The binder covers a largely helical surface of a DNA-binding MarR family transcriptional regulator from Propionibacteriaceae. This surface includes an arginine-rich helix and neighbouring helices and loops that mix polar and nonpolar side chains.

Target sequence: MDDRSDAGELGDLVRRTSRALRRITVAAAEPYGLSPHQLRALRVIAEADRPRPSDVAERLHIQARSATDVIDQLVGSGLVERTPHPEDRRASLLHCTAAGRRALTAIEAERGAATAAYFAVLEPAERTTLTQLLQRLNAEGPECPTQPAAGTEAPRWRRT

Starting minibinder: SVDELVELLKDADDKEEIIYLNQLANIAQAHDPDSDIYKRARDGIYDYGPYYVRYGSPNLDFSFLNQ

In silico complex, binder last:
Amino acid sequence: MDDRSDAGELGDLVRRTSRALRRITVAAAEPYGLSPHQLRALRVIAEADRPRPSDVAERLHIQARSATDVIDQLVGSGLVERTPHPEDRRASLLHCTAAGRRALTAIEAERGAATAAYFAVLEPAERTTLTQLLQRLNAEGPECPTQPAAGTEAPRWRRT
Amino acid sequence: SVDELVELLKDADDKEEIIYLNQLANIAQAHDPDSDIYKRARDGIYDYGPYYVRYGSPNLDFSFLNQ
């Protein structure tokens, strides 16, 4: 088996694993009525220091109108609130509510437990090895919650 | 429908994911951006294809979301 055939198979397996992990996240968020997009927005707001809606749009790489829509959904659910910007009365700042922080904490705990169960088919030494291998592959950039370095690393398939 | 495509995306494989995301994009582009159906299709794309929106894909064209 040549190196290109092995790399293609590995890529397919990694994508399958990634989809399984996404299913775990969807399932963990479902009891709280949150979609993956809503969960990402909630996390951005909880981790930032009183962001503006434009900061959320930038962090999620979505249109301003789309950020307003997801923020309105989170406010309507009582997970986020708006307060006036102290220096610009036309602007608002966003805060994760106590209910929003509780939901986020509970979702991340359930996601973590389900992820651990998912990987439990591997022996502890195998999980350690897999972690080290994935860390080597990802060494050039940090994983979310921060956005990737802007404009410096376009994916290869986007360049063509 | 959008709701049906979202349910299908939950368990989609690589090929099905591309097909269903393209169908969401077609639905969104056929409707007014202020409409409920556009917004639900858009949010499905953000739910299941966020990296394609950010970085593009040879098999998916989400450029209408950048306008």

All structures and effects on binding here are a prediction model's presumably sensible estimates, not measurements. Each variant mutates the incumbent, the best binder so far, and its mutations carry forward only if it replaces that incumbent.

## Variant 1

Problem: What follows from mutating alanine 12 to methionine and aspartate 13 to lysine?

Solution: The pair is predicted to be damaging. The binder's Ala12 backbone hydrogen-bonds to target Arg19, which Asp13 grazes, but the variant cannot be placed reliably. Added bulk or positive charge near that arginine may be responsible.

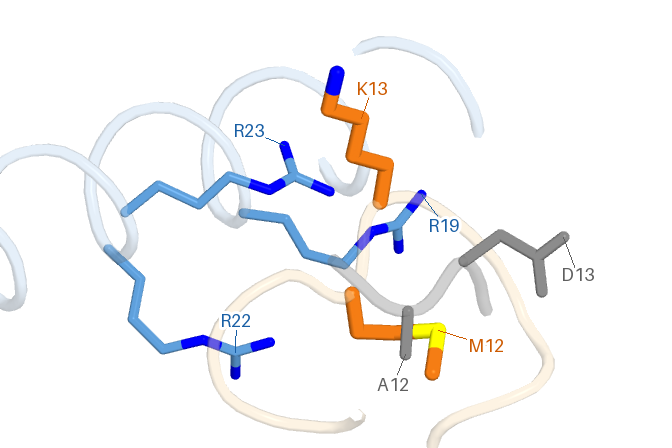
Alanine 12 to methionine and aspartate 13 to lysine, overlaid on the incumbent's pose, with old side chains gray, new ones orange and target Arg19, Arg22 and Arg23 blue. The close-ups each come from a single predicted structure, whose polar contacts are dashed; a bond that most other predictions lack is treated as absent in the text.

## Variant 2

Problem: How does arginine 54 to tryptophan fare?

Solution: It is predicted to be tolerated, without gain, so the incumbent stays. Position 54 exchanges packing and a hydrogen bond with target His61 for packing against target Arg40. Binder Tyr46 loses target Ser66, while binder Asn66 gains a backbone hydrogen bond to target Gln63. These trades may cancel.

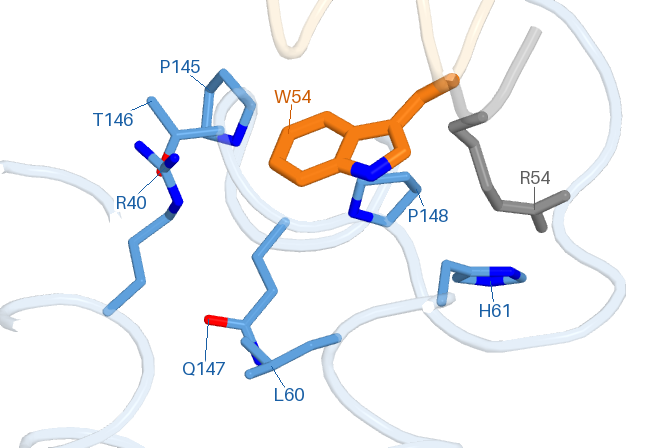
Arginine 54 to tryptophan, near target Arg40, Leu60 and His61.

## Variant 3

Problem: What about aspartate 13 to tryptophan with tyrosine 46 to valine?

Solution: This is predicted to be severely damaging. Binder Tyr46 lies against target His37, Ile62 and Ser66, whereas the variant has no dependable pose. Valine probably cannot fill the ring's space, although the new tryptophan may also matter.

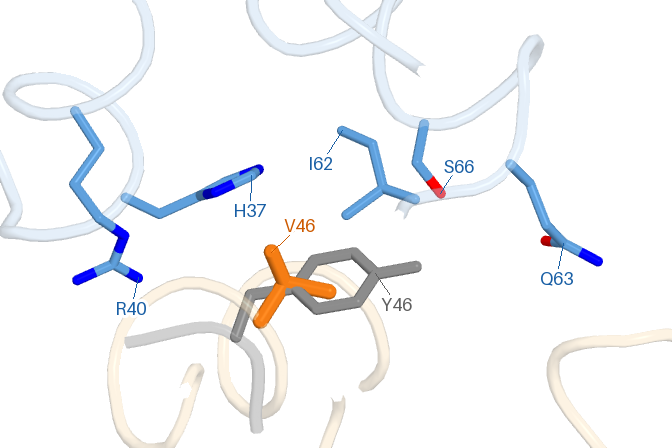
Tyrosine 46 to valine, overlaid on the incumbent's pose beside target His37, Ile62 and Ser66.

## Variant 4

Problem: What happens on changing aspartate 11 to glycine and aspartate 34 to glycine?

Solution: Together they are predicted to be tolerated, leaving the incumbent in place. Their respective salt bridges to target Arg23 and Arg65 disappear, suggesting that these charge pairs contribute little.

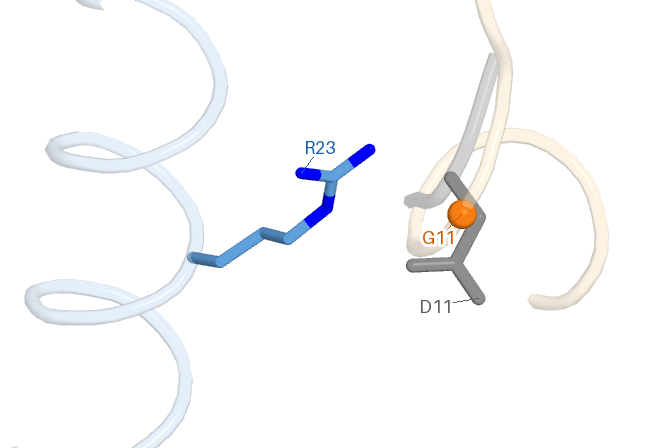
Aspartate 11 to glycine, beside target Arg23.

## Variant 5

Problem: What does tyrosine 38 to phenylalanine do?

Solution: Removing the hydroxyl is predicted to be neutral. Neither ring touches the target steadily, which may explain why. Elsewhere, binder Asp11 again loses its bridge to target Arg23 without evident cost.

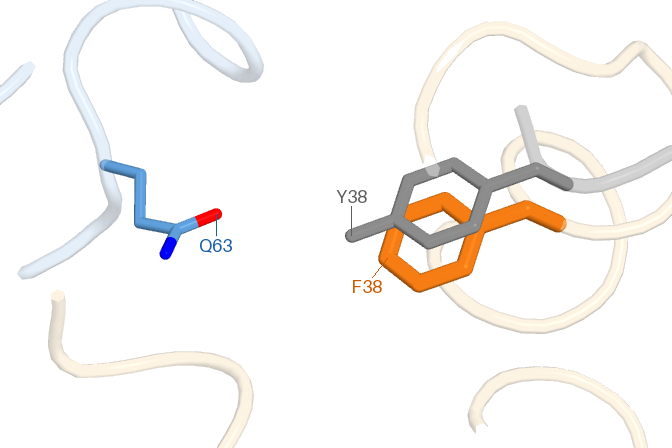
Tyrosine 38 to phenylalanine, with target Gln63.

## Variant 6

Problem: How does aspartate 14 to glutamate compare?

Solution: The longer acid is predicted to be tolerated, though no better. It keeps the salt bridge to target Arg15 and adds packing there, perhaps offsetting the loss of both its own bridge and binder Ala12's hydrogen bond to target Arg19.

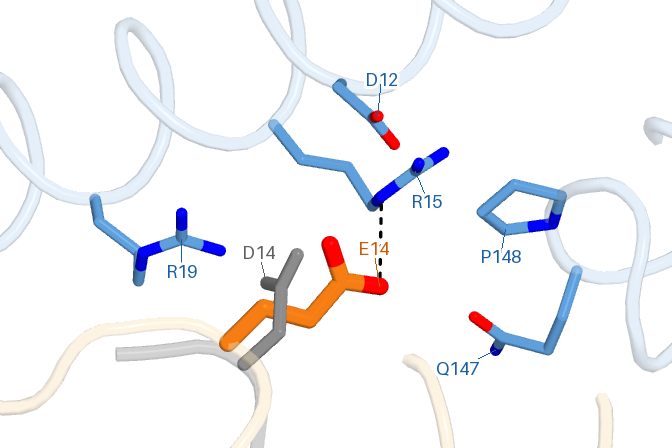
Aspartate 14 to glutamate, near target Asp12, Arg15 and Arg19.

## Variant 7

Problem: What comes of aspartate 11 to asparagine with proline 33 to lysine?

Solution: Predicted to be advantageous, this pair gives a new incumbent. Position 11 loses its bridge to target Arg23, and position 33 still only brushes target Arg65. A backbone hydrogen bond to target Gln63 passes from binder Leu65 to Asn66. These contacts do not explain the gain, and neither mutation can be credited alone.

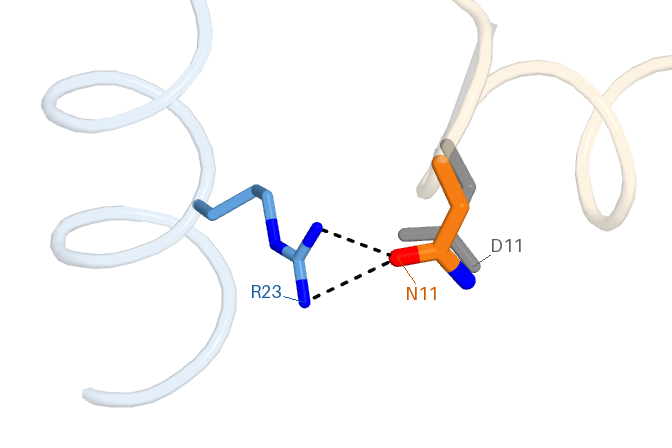
Aspartate 11 to asparagine, beside target Arg23.

## Variant 8

Problem: How do lysine 10 to tryptophan and tyrosine 48 to tryptophan fare?

Solution: They are predicted to be highly damaging. Binder Lys10 grazes target Arg23, while Tyr48 holds target Arg22 through packing and a backbone hydrogen bond. No reliable arrangement emerges afterwards, possibly because one or both large rings fit poorly.

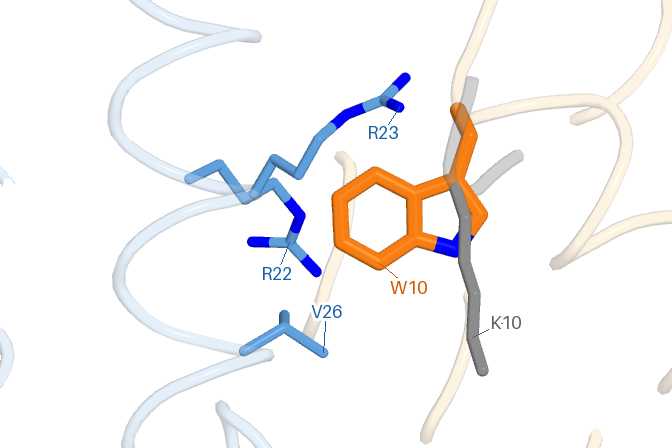
Lysine 10 to tryptophan, near target Arg22, Arg23 and Val26.

## Variant 9

Problem: What is the effect of aspartate 14 to tryptophan?

Solution: The mutation is predicted to be damaging. Packing against target Arg15 replaces salt bridges to Arg15 and Arg19. Since glutamate is tolerated here, negative charge appears useful despite the nearby target Asp12.

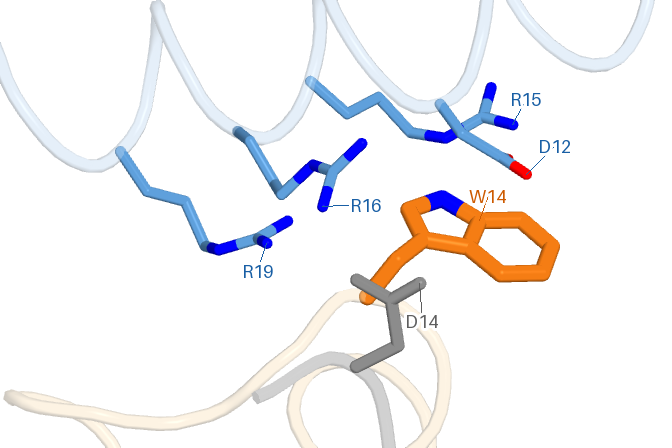
Aspartate 14 to tryptophan, among target Asp12, Arg15, Arg16 and Arg19.

## Variant 10

Problem: What about lysine 10 to serine with leucine 65 to alanine?

Solution: Shortening both is predicted to be severely damaging. The variant has no trustworthy pose, yet the original residues only skim target Arg23 and Gln63, respectively. Such light contacts leave the result unexplained.

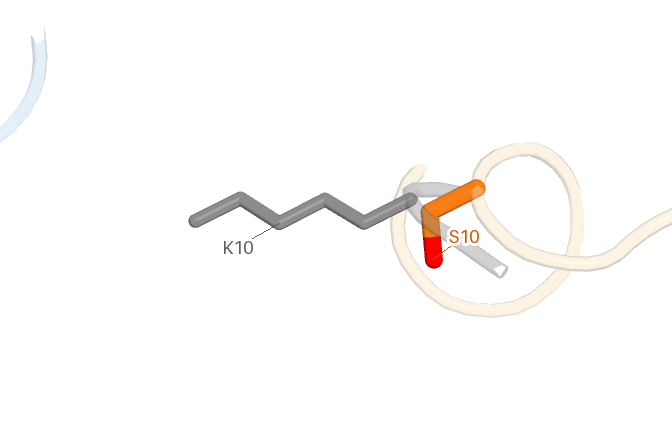
Lysine 10 to serine, with no target residue near enough to draw.

## Variant 11

Problem: What follows from arginine 42 to asparagine and proline 50 to aspartate?

Solution: The combination is predicted to be very damaging. Binder Arg42 rests on target Ser66 and forms a salt bridge with target Asp69, while Pro50 meets target Arg40. The variant's placement is uncertain. Losing the bridge, or putting a charge at a packing site, could be responsible.

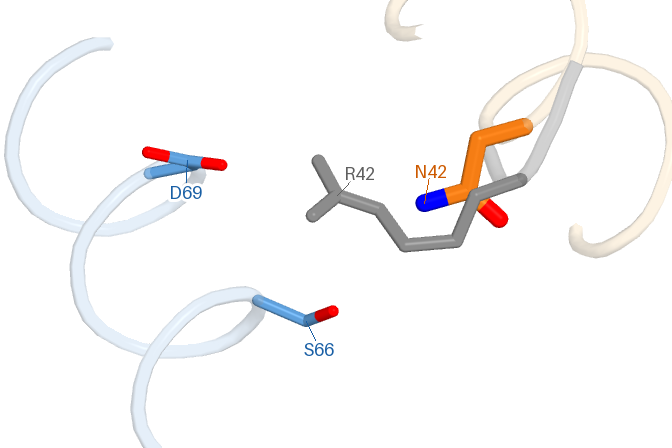
Arginine 42 to asparagine, beside target Ser66 and Asp69.

## Variant 12

Problem: How does lysine 39 to isoleucine fare alongside tyrosine 52 to phenylalanine?

Solution: This variant is predicted to be damaging. Position 39 loses its salt bridge to target Asp69 and the binder shifts. Closer packing of binder Phe52 against target Arg15 apparently fails to compensate, though the mutations are not tested separately.

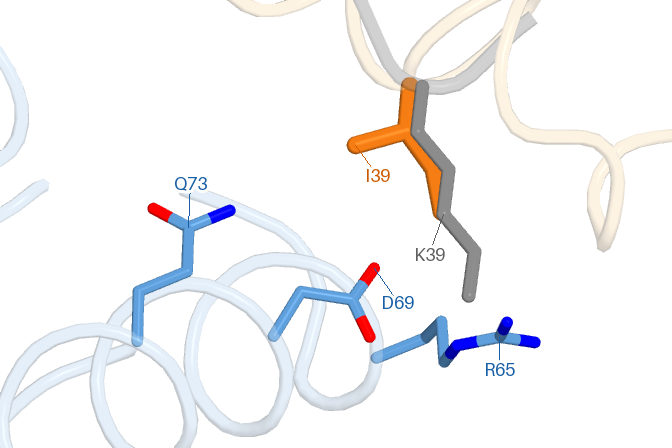
Lysine 39 to isoleucine, near target Arg65, Asp69 and Gln73.

## Variant 13

Problem: What do arginine 42 to tyrosine and arginine 54 to alanine do?

Solution: Together they are predicted to be strongly damaging. The binder's arginines engage target Asp69 and His61, respectively, and without them no convincing pose appears. Both variants lacking Arg42 fare badly, suggesting that its charge matters, but each carries a second mutation.

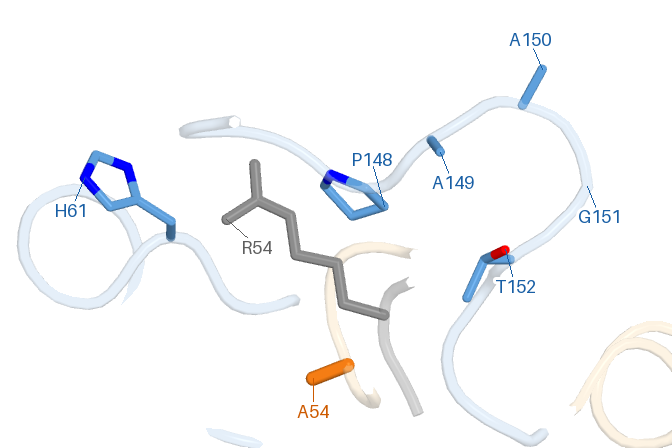
Arginine 54 to alanine, near target His61 and Pro148 through Thr152.

## Variant 14

Problem: What happens with alanine 12 to tyrosine?

Solution: This single mutation is predicted to be severely damaging. Binder Ala12 hydrogen-bonds to target Arg19 through its backbone, while the variant cannot be positioned with confidence. Together with the earlier methionine variant, this suggests limited room here.

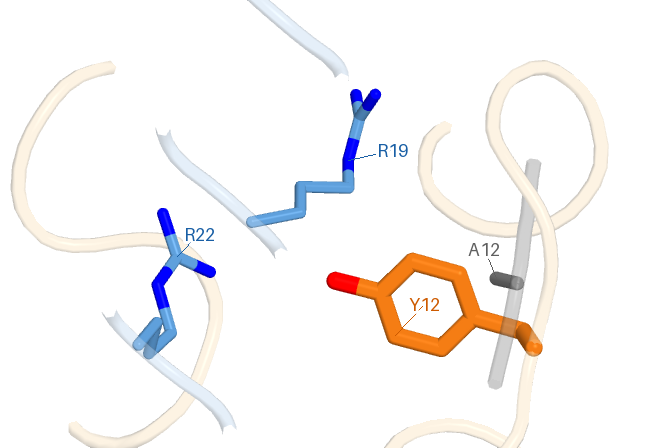
Alanine 12 to tyrosine, beside target Arg19 and Arg22.

## Variant 15

Problem: What comes of tyrosine 48 to aspartate with tyrosine 55 to methionine?

Solution: The pair is predicted to be damaging. Position 48 swaps packing and a backbone hydrogen bond with target Arg22 for a salt bridge, position 55 still touches target Arg158, and the binder shifts. An aromatic face may suit Arg22 better than an opposite charge, though the methionine could contribute.

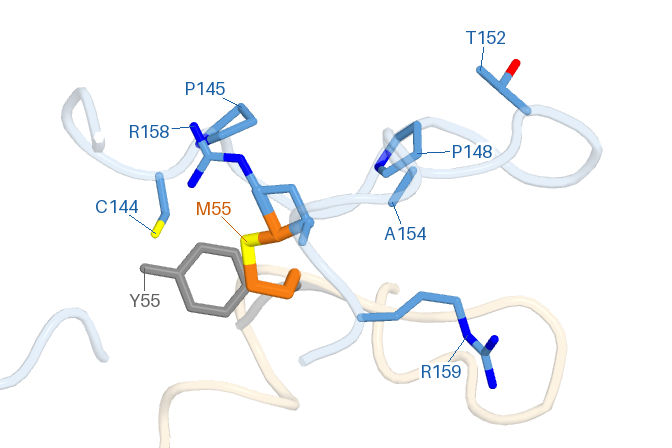
Tyrosine 55 to methionine, near target Cys144, Pro145 and Arg158.

## Variant 16

Problem: How does proline 50 to tyrosine fare?

Solution: It is predicted to be highly advantageous, and the variant becomes the incumbent. Binder Tyr50 keeps proline's packing against target Arg40 and also reaches target Leu60, resting against it and hydrogen-bonding to its backbone. A long ring with a polar tip plausibly suits this site, outweighing binder Tyr46's lost hydrogen bond to target Ser66.

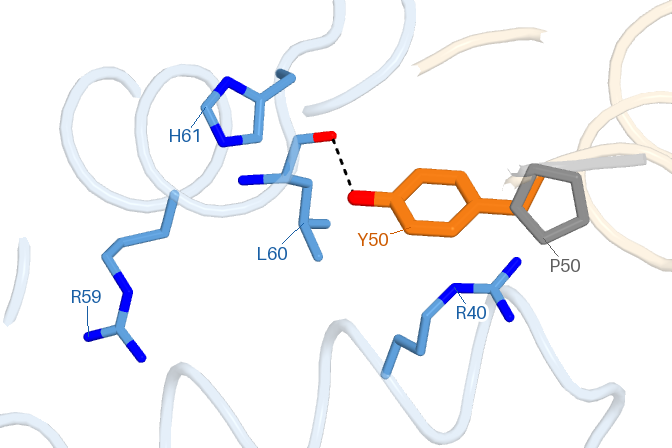
Proline 50 to tyrosine, among target Arg40, Arg59, Leu60 and His61.

## Variant 17

Problem: What about aspartate 47 to serine with tyrosine 55 to threonine?

Solution: The combination is predicted to be advantageous, so both mutations carry forward. Position 47 loses its hydrogen bond to target Ser35 but keeps its packing on target Pro36 and its bond to the His37 backbone. Position 55 gives up faint contacts with the target's tail. Binder Lys10 and Tyr48 now meet target Val26, and binder Asp43 meets target His37. Closer seating may explain the joint gain.

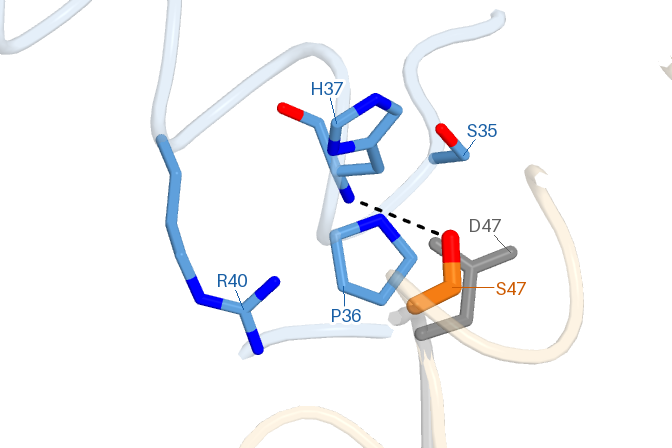
Aspartate 47 to serine, beside target Ser35, Pro36 and His37.

## Variant 18

Problem: What follows from lysine 10 to glycine and serine 47 to alanine?

Solution: These mutations are predicted to be damaging. Binder Ala47 lacks the hydroxyl that bonds to the target's His37 backbone, and position 10 trades packing on target Val26 for a backbone bond to target Arg23. The binder shifts, and its Tyr48 leaves target Pro36. Either mutation could be the cause.

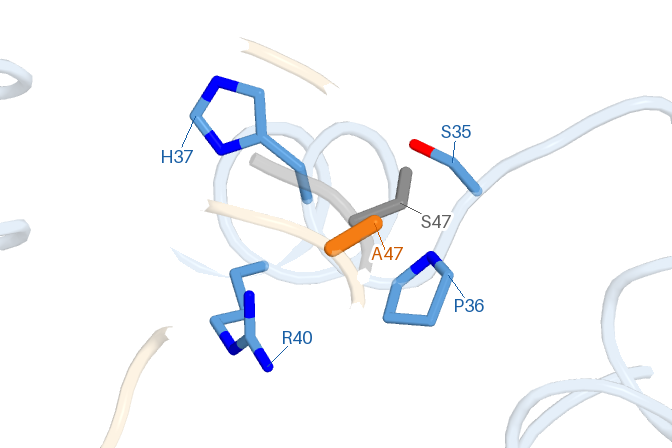
Serine 47 to alanine, beside target Ser35, Pro36 and His37.

## What the target wants

Variant 17 is the best overall, predicted to be far better than the start. It carries aspartate 11 to asparagine, proline 33 to lysine, aspartate 47 to serine, proline 50 to tyrosine and tyrosine 55 to threonine.

Final sequence: SVDELVELLKNADDKEEIIYLNQLANIAQAHDKDSDIYKRARDGIYSYGYYYVRTGSPNLDFSFLNQ

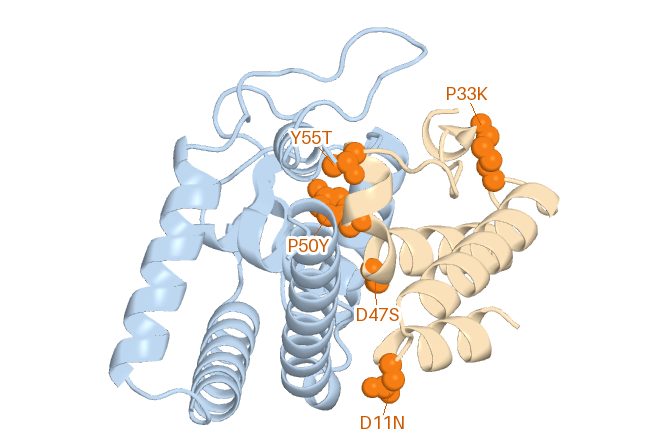
The final complex, with the target pale blue, the binder pale orange and the mutated side chains as orange spheres.

The predictions favor an interface built around the binder's third helix. The clearest evidence supports tyrosine at position 50, reaching target Arg40 and Leu60, and, on the second helix, an acid at 14 facing target Arg15. Paired mutations more tentatively favor positive charges at binder positions 39 and 42 opposite target Asp69, tyrosines at 46 and 48 for packing, and a small hydrogen-bonding side chain at 47 for the target's His37 backbone.

Salt bridges from binder positions 11 and 34 appear dispensable. The predictions argue against bulk at binder position 12, against shortening its Lys10 and Leu65 together, and against adding an acid simply because a target arginine is nearby.